Client: The target is the C-terminal domain of a bacterial bifunctional deaminase-reductase, from Actinomycetes. Here are the starting sequences.
Target: MRTLLGDTSYTWPAGPWVRATMVSTADGSAHGPDGLSGTINNATDKELFNRLRDTADVILVGGGTARAEGYGPVTTPIVVVAHGFPADLAWATVVSGEPRSIITGMYEDGYQHIHVEGGPHLLTDLLTAGVVDELCVTYTPALVGGSYGRITAGPDLSVGLTLASLAEDDGTLFARWLVNR
Binder, a 75-residue minibinder: QLSRREKLQKLLKHARIQLRRLRKGSISHEQARAILKAMAEIAGDFEVSDDDNEEANEKELESFIKYLKRELKKV

Computed backbone of the complex, before any changes:
Amino acid sequence: MRTLLGDTSYTWPAGPWVRATMVSTADGSAHGPDGLSGTINNATDKELFNRLRDTADVILVGGGTARAEGYGPVTTPIVVVAHGFPADLAWATVVSGEPRSIITGMYEDGYQHIHVEGGPHLLTDLLTAGVVDELCVTYTPALVGGSYGRITAGPDLSVGLTLASLAEDDGTLFARWLVNR
Amino acid sequence: QLSRREKLQKLLKHARIQLRRLRKGSISHEQARAILKAMAEIAGDFEVSDDDNEEANEKELESFIKYLKRELKKV
């Protein structure tokens, strides 16, 4: 992975921090034709994603993405945003409610470094609530066309970003953005 | 990839949080038991009993925390 701009170490700042990661094609698709993000990322993205999981205190993910991507127990605790307590997600901590209350509750539980792994609706809700500090987007060097979903979904957004770093590996771009408040 | 020390430290933090949540009534005993089973599988050497009553669930989570502390002293 070659640094083009800024600090590409992906360390966590001291104190509470919400970092979201998403993958997109060059033409803005968050998924491949199979509806999964795994068909559009590369080995370096997978290694970075796993390192970000390992260095976080907790993972936060939407129920739809957890099911579609086949999430299961890993060493870093997983909190799933879903209604009720569905049996297929009972291995995880399941929460619901307003996005700010979810994040505040995780801080009160003692988690500081929160890795948000999507999906697009959860990311949009968290961005709208103003609780995301950093957005990391991997841009794969592919055009898939079609009518696939984007990295955000649902209501319109008007959220500015400040570029913190950019890296490149084999035509894939790794952008790290601070979310403007 | 996490070292064994790092794994045990993460599990210990998570187990303490779940015990607190169970005592407050913020999670059900069914949920706490399912989460404990997932953590124990990751840890490798802790067997979760078949007894699922409320007193046993809290005690077993306390036992898991003690197990993690002992394992941490070894690394």
């Amino acid at each position: 992975m070659r640094t083009l701009l800024g600090d590409t170490s992906y360390t966590w700042p001291a104190g509470p921090w919400v970092r979201a990661t998403m993958v997109s094609t060059a033409d803005g698709s968050a998924h491949g034709p199979d509806g999964l993000s795994g068909t559009i990322n590369n080995a370096t993205d997978k290694e970075l994603f796993n390192r970000l999981r390992d260095t976080a205190d907790v993972i936060l993910v939407g129920g739809g993405t957890a099911r579609a991507e086949g999430y299961g127990p890993v060493t870093t605790p997983i909190v799933v945003v879903a209604h009720g307590f569905p049996a297929d997600l009972a291995w995880a901590t399941v929460v619901s409610g307003e996005p700010r209350s979810i994040i505040t509750g995780m801080y009160e539980d003692g988690y500081q470094h929160i890795h948000v792994e999507g999906g697009p609706h959860l990311l949009t809700d968290l961005l709208t609530a103003g609780v995301v500090d950093e957005l990391c987007v991997t841009y794969t060097p592919a055009l898939v066309g079609g009518s696939y979903g984007r990295i955000t979904a649902g209501p319109d957004l008007s959220v500015g970003l400040t570029l913190a770093s950019l890296a490149e590996d084999d035509g894939t771009l790794f952008a790290r953005w601070l979310v403007n408040r | 990839q996490l070292s064994r020390r790092e794994k045990l430290q993460k599990l210990l933090k998570h187990a303490r949080i779940q015990l607190r949540r169970l005592r407050k009534g913020s999670i059900s005993h069914e949920q706490a038991r399912a989460i404990l089973k997932a953590m124990a599988e990751i840890a490798g050497d802790f067997e979760v009993s078949d007894d699922d009553n409320e007193e046993a669930n809290e005690k077993e989570l306390e036992s898991f925390i003690k197990y993690l502390k002992r394992e941490l002293k070894k690394v």
Where on the target does the binder sit?

Consultant: In the model, two binder helices lie across a patch built mostly from target loops. Helix 1 runs along target D54 to D57, T75 to P77 and D109 to Y111, so it faces several acids and exposed backbone. There, binder K10 hydrogen-bonds to the backbone of target D54 and A56 and to T76, K13 forms a salt bridge with D57, and R20 reaches the backbone of D109. Helix 2 covers a more greasy stretch, with Q31 on target F85, A34 on A90, I35 on A92 and T93, and A38 and I42 around P73. L2, in the loop before helix 1, rests on target D54 and T75.

Client: How solid is all this?

Consultant: Structures and outcomes alike are computed; nobody has made these binders or measured their binding.

Client: Round one pairs K10->E with R20->L, both on helix 1. Does that make it a weaker binder of the target?

Consultant: Yes, much weaker by prediction, so the parent sequence stays. K10 and R20 both hydrogen-bond to target backbone, and K10 also to T76. With the pair changed, the model can't place the binder reliably. A likely reason is charge: E10 puts a negative group near target D54 and D57, while L20 can't hydrogen-bond through its side chain. The two effects can't be separated.

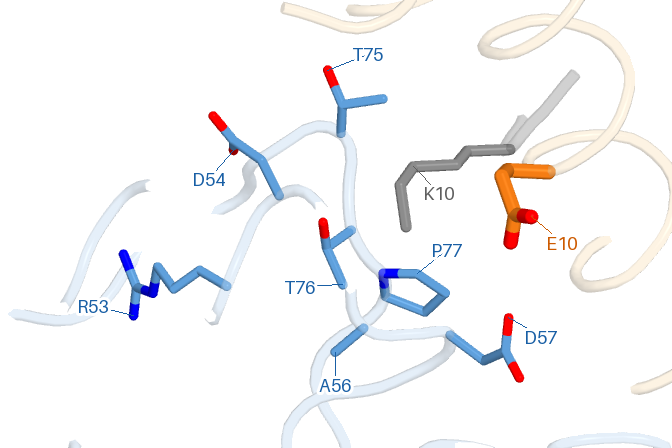
K10->E close-up, with the old side chain gray, the new one orange and target residues including D54, A56 and T76 blue. Each close-up shows one of several predicted models, with close polar atoms joined by dashes; the text follows the consensus of the predictions, so the two can differ.

Client: Next, H14->F on helix 1 with A34->R on helix 2. In which direction does affinity shift?

Consultant: Downward, and by a large predicted margin; the parent sequence stands. H14 packs on target P77 and hydrogen-bonds to Y111. F14 still packs on both but can't make that hydrogen bond. R34 stays against target A90, as A34 did. The lost hydrogen bond may contribute, but these contacts don't explain so large a drop.

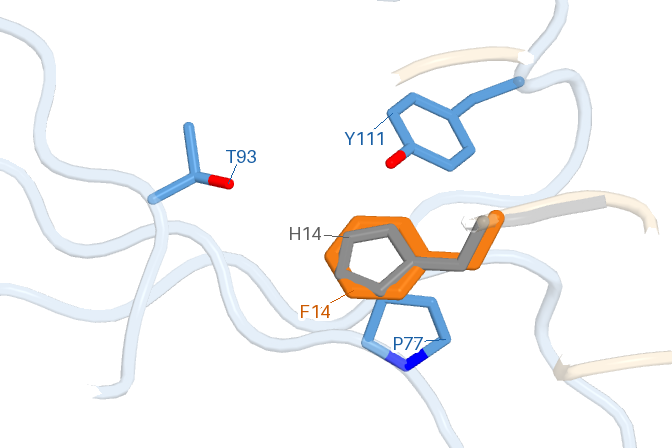
H14->F close-up, with target P77, T93 and Y111.

Client: Now L2->I in the loop, together with H14->K. How would binding shift?

Consultant: It would probably weaken greatly, so neither change is kept. L2 packs on target D54 and T75, and H14 on P77 with its hydrogen bond to Y111. The model of the variant gives no dependable arrangement, so the new contacts can't be read. I2 is still greasy and K14 can still hydrogen-bond, so simple polarity doesn't account for the result.

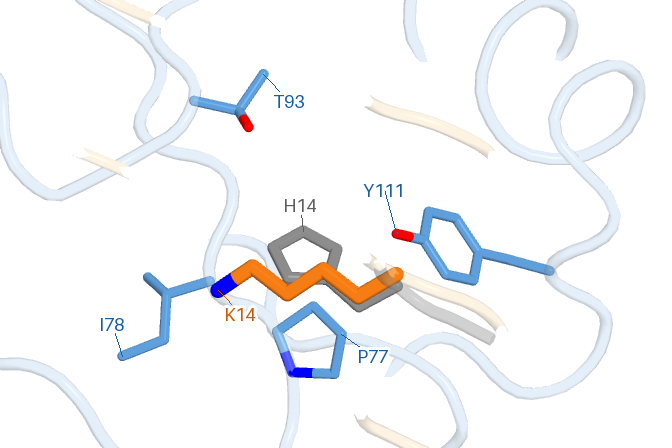
H14->K close-up, with target P77, I78, T93 and Y111.

Client: What about L2->K with Q31->L, which sits on helix 2? Is binding increased, decreased or unchanged?

Consultant: Decreased, with a large predicted loss; the parent sequence is retained. L2 gives a greasy contact to target D54 and T75, while Q31 packs on F85. Again the variant's placement is too uncertain to interpret. K2 may suffer from swapping a greasy side chain for a charged one, but the share due to L31 is unknown.

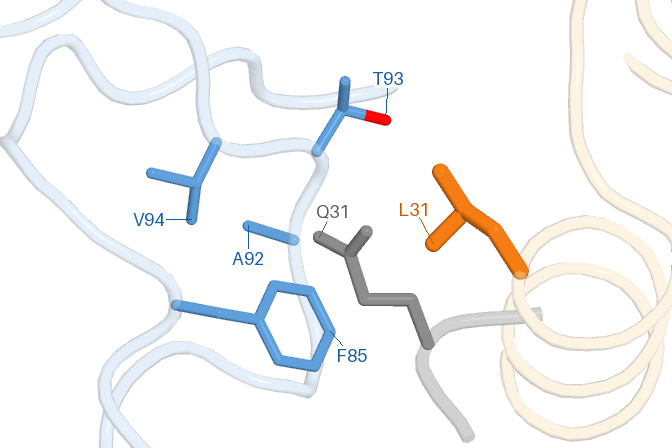
Q31->L close-up, with target F85, A92, T93 and V94.

Client: Take K13->H on helix 1 and Q31->N on helix 2. Would they disrupt binding?

Consultant: No, predicted binding looks undisturbed, about level with the parent sequence, which is kept. H13 loses the salt bridge to target D57 but still hydrogen-bonds to the backbone of G110. N31 stays on target F85 and adds hydrogen bonds to the backbone of A90 and A92. Those gains may offset the lost charge pairing.

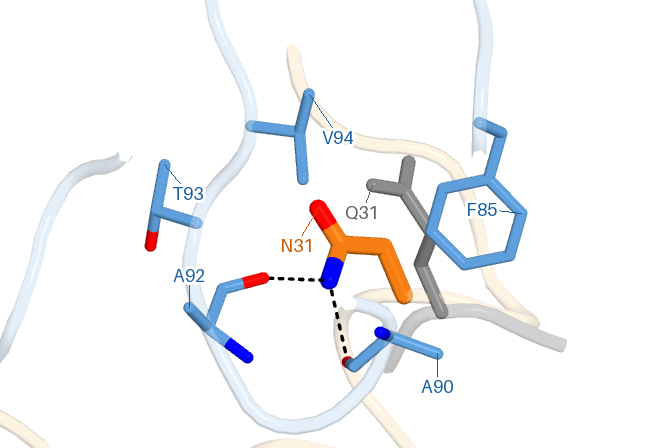
Q31->N close-up, with target F85, A90, A92, T93 and V94.

Client: And K10->Y with K13->F, two neighbouring positions on helix 1? Help or hurt?

Consultant: Hurt, badly, according to the prediction; the parent sequence remains. Before the change, K10 serves the backbone of target D54 and A56 plus T76, and K13 pairs with D57 and the backbone of G110. Afterwards the binder has no settled position in the model. Removing two positive charges beside target acids is a plausible cause, though the pair can't be split.

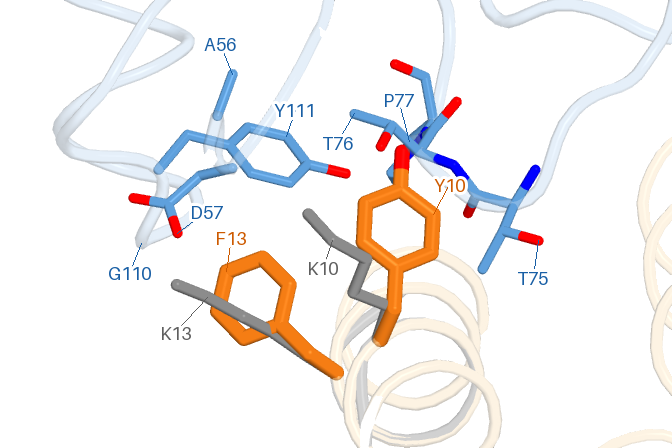
K10->Y and K13->F, with the variant laid onto the earlier design's pose near target D57, T76 and G110.

Client: This round has L2->K in the loop and R20->Y on helix 1. Is the result a weaker binder of the target?

Consultant: Yes, far weaker as modelled, so the parent sequence is unchanged. L2 loses its packing on target D54 and T75, and R20 its hydrogen bond to the backbone of D109. Neither K2 nor Y20 keeps a lasting contact with the target. Both replace a working side chain with one of different character, which may be why, but blame can't be assigned to either alone.

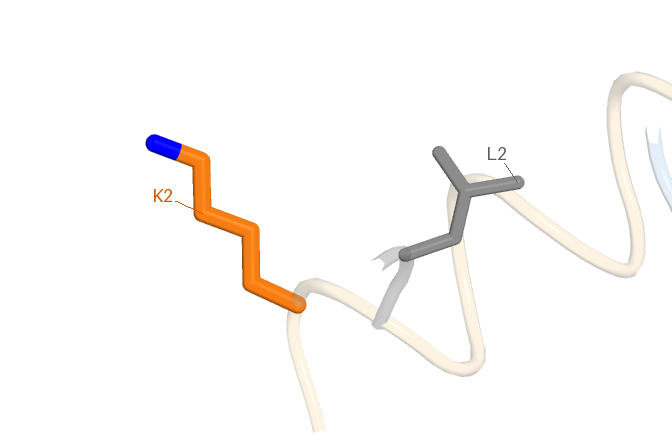
L2->K close-up, with the old binder laid onto the new pose and no target residue close enough to be drawn.

Client: Consider H14->Q and I17->V, both on helix 1. Which way does affinity move?

Consultant: Upward; affinity likely rises by a clear step, and both changes carry forward into a new parent sequence. Q14 keeps the packing on target P77 but gives up H14's hydrogen bond to Y111. V17, smaller than I17, still packs on D109 and Y111. The listed contacts don't explain the gain, and the pair doesn't show which change matters.

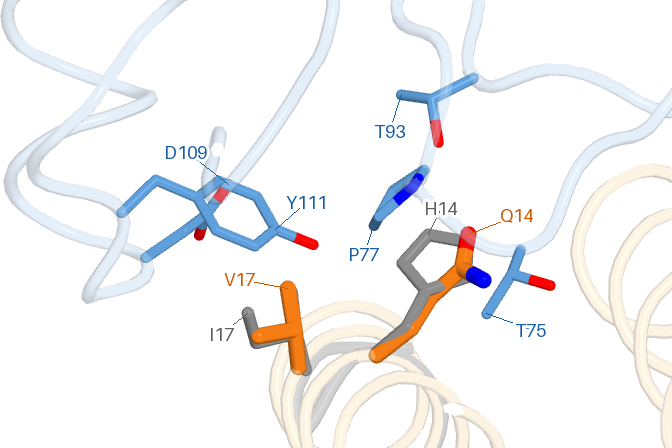
H14->Q and I17->V close-up, with target T75, P77, T93, D109 and Y111.

Client: On that parent, L2->F in the loop and K7->S on helix 1. How would binding shift?

Consultant: It would likely weaken, though less severely than in the worst rounds; the parent sequence stays. F2 holds L2's packing on target D54 and T75. S7 all but loses K7's contact with T75, plausibly because serine is much shorter. Elsewhere, the backbone of binder Q1 gains a hydrogen bond to D54, while K10 loses its hydrogen bond to T76 and I42 its packing on T75.

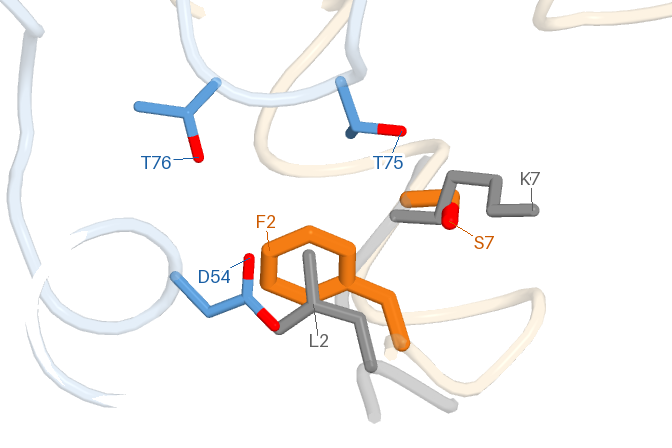
L2->F and K7->S close-up, with target D54, T75 and T76.

Client: Then L2->Q with I35->A on helix 2. Increased, decreased or unchanged?

Consultant: Decreased, and strongly so in the prediction; neither change is adopted. Q2 loses the lasting contact that L2 has with target D54 and T75. I35 packs on A92 in the parent, whereas A35 only grazes A90. Less greasy surface at both positions is a reasonable explanation, with the shares unknown.

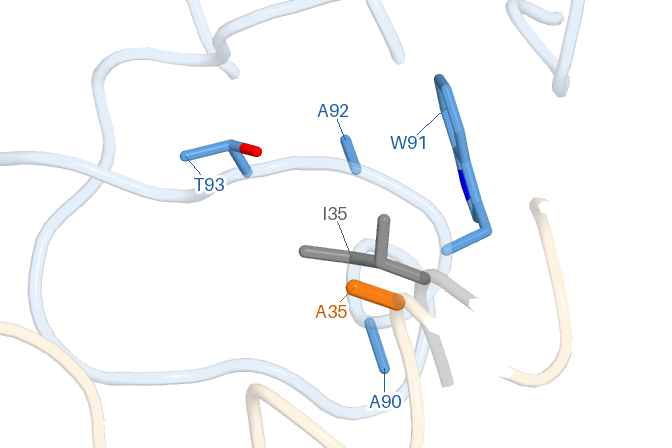
I35->A close-up, with target A90, W91, A92 and T93.

Client: What of L2->N with I35->V? Would they disrupt binding?

Consultant: Yes, predicted binding is heavily disrupted, and the parent sequence holds. N2 has no stable target contact. V35 lies near A90, W91, A92 and T93 but touches each only weakly, where I35 packs firmly on A92. Valine's smaller size may matter, but N2 changes at the same time.

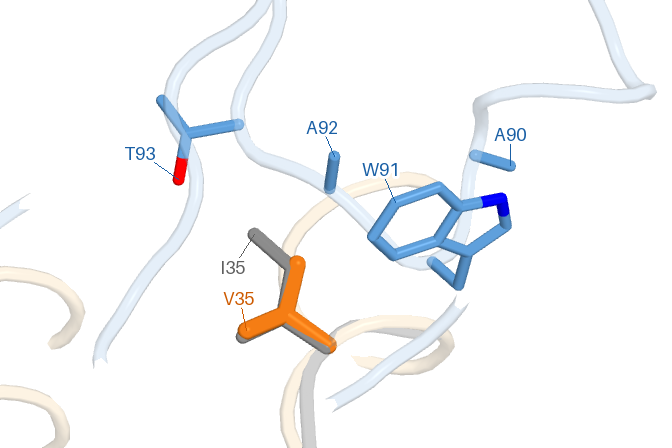
I35->V close-up, with target A90, W91, A92 and T93.

Client: Now K10->P on helix 1 and Q31->Y on helix 2. Help or hurt?

Consultant: Hurt, with a large predicted loss, so the parent sequence is kept. K10's hydrogen bonds to target T76 and to the backbone of D54 and A56 are at stake, as is Q31's packing on F85. The variant has no reliable modelled position. Proline tends to break helices and brings no charge, so P10 is a likely contributor; Y31 can't be judged separately.

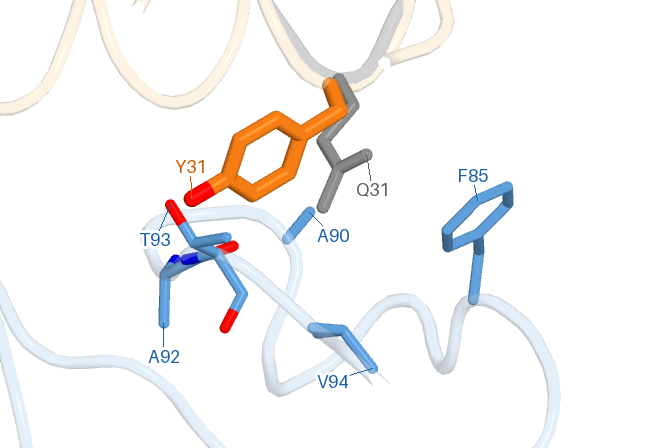
Q31->Y, with the variant laid onto the earlier design's pose near target F85, A90 and A92.

Client: Two changes on helix 2 next: I35->N and I42->M. Do they make it a weaker binder of the target?

Consultant: Yes, clearly weaker by prediction; the parent sequence stays. N35 trades I35's packing on target A92 for a hydrogen bond to the backbone of W91. M42 keeps P73 and V74 but loses T75. Binder E30 newly packs on F85. The lost greasy contact at 35 may outweigh the new hydrogen bond, though M42 could share the cost.

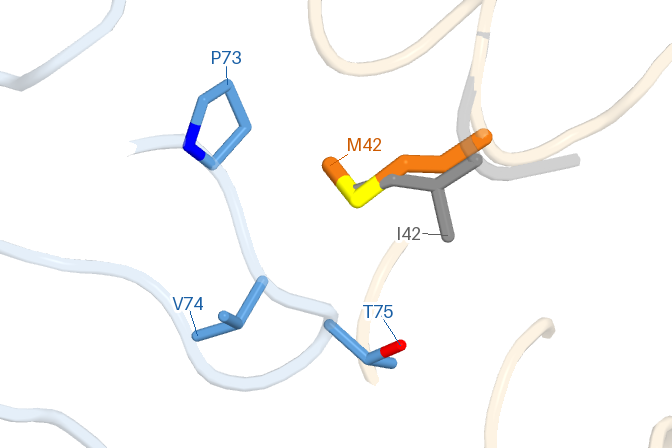
I42->M close-up, with target P73, V74 and T75.

Client: L2->N returns, this time with Q31->N. In which direction does affinity go?

Consultant: Downward; affinity likely drops by a plain amount, and the parent sequence is retained. N31 keeps target F85 and adds hydrogen bonds to the backbone of A90 and A92, as it did beside K13->H. N2 again loses D54 and T75. That makes the polar swap at 2 the likelier culprit, without proving it.

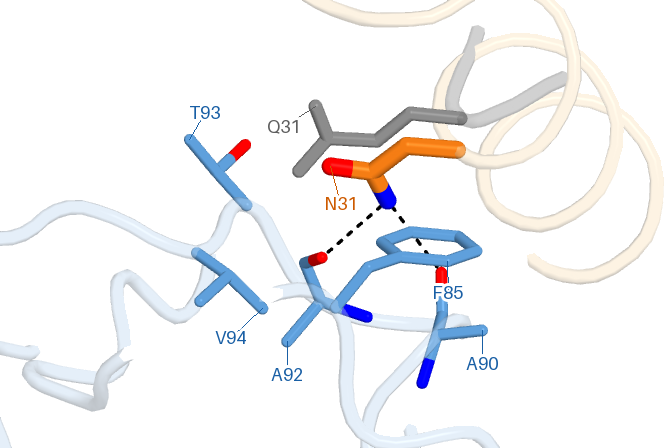
Q31->N close-up, with target F85, A90, A92, T93 and V94.

Client: And K13->H with R21->H, both on helix 1? How would binding shift?

Consultant: It would probably strengthen, by a clear step, and both changes are carried forward. H13 gives up K13's salt bridge to target D57, hydrogen-bonds to the backbone of D109 instead of G110, and packs on G110 and Y111. H21 replaces R21's salt bridge to D109 with a hydrogen bond and packing. Histidine's flat ring, able both to pack and to hydrogen-bond, may suit this spot, but the pair leaves the credit shared.

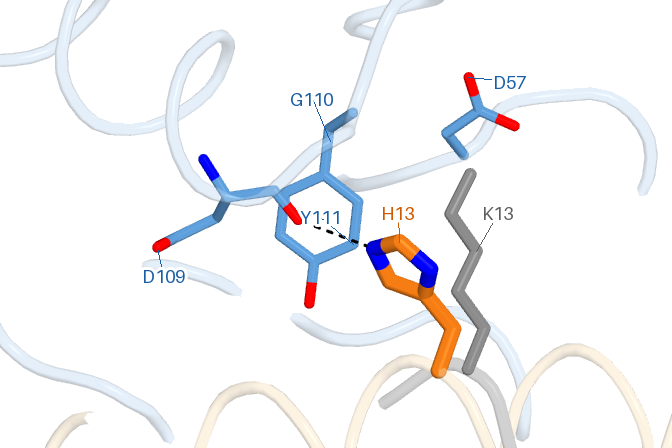
K13->H close-up, with target D57, D109, G110 and Y111.

Client: Which design is best overall, then?

Consultant: The one carrying H14->Q, I17->V, K13->H and R21->H, predicted to bind far better than the start.
Final binder: QLSRREKLQKLLHQARVQLRHLRKGSISHEQARAILKAMAEIAGDFEVSDDDNEEANEKELESFIKYLKRELKKV

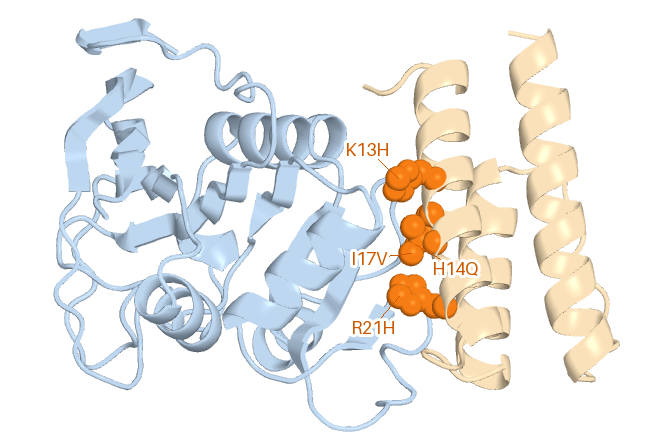
The whole final complex, with the target pale blue, the binder pale orange and the side chains that differ from the start as orange spheres.

Client: What does this target want from a binder?

Consultant: The predictions favor a greasy residue at 2, against target D54 and T75. K, Q and N lose that contact wherever it can be read, and even I and F sit in losing pairs, so leucine is the safe choice. They favor lysine at 10, facing the backbone of D54 and A56 plus T76; E, Y and P all fall in rounds with large losses. Arginine at 20 is worth keeping near D109, since L and Y both appear in poor pairs.

Around target D109 to Y111, histidine at 13 and 21 looks suitable, so a salt bridge isn't essential at every position. At 14, glutamine is favored with valine at 17, while F and K appear only in losing pairs.

On helix 2, keep isoleucine at 35 against A92, because A, V and N all weaken that packing, and isoleucine at 42 against P73, V74 and T75. Position 31 accepts glutamine or asparagine beside F85; L and Y remain doubtful. Above all, avoid polar swaps at 2 and loss of the positive charge at 10. Most changes came in pairs, so these are leanings, not isolated effects.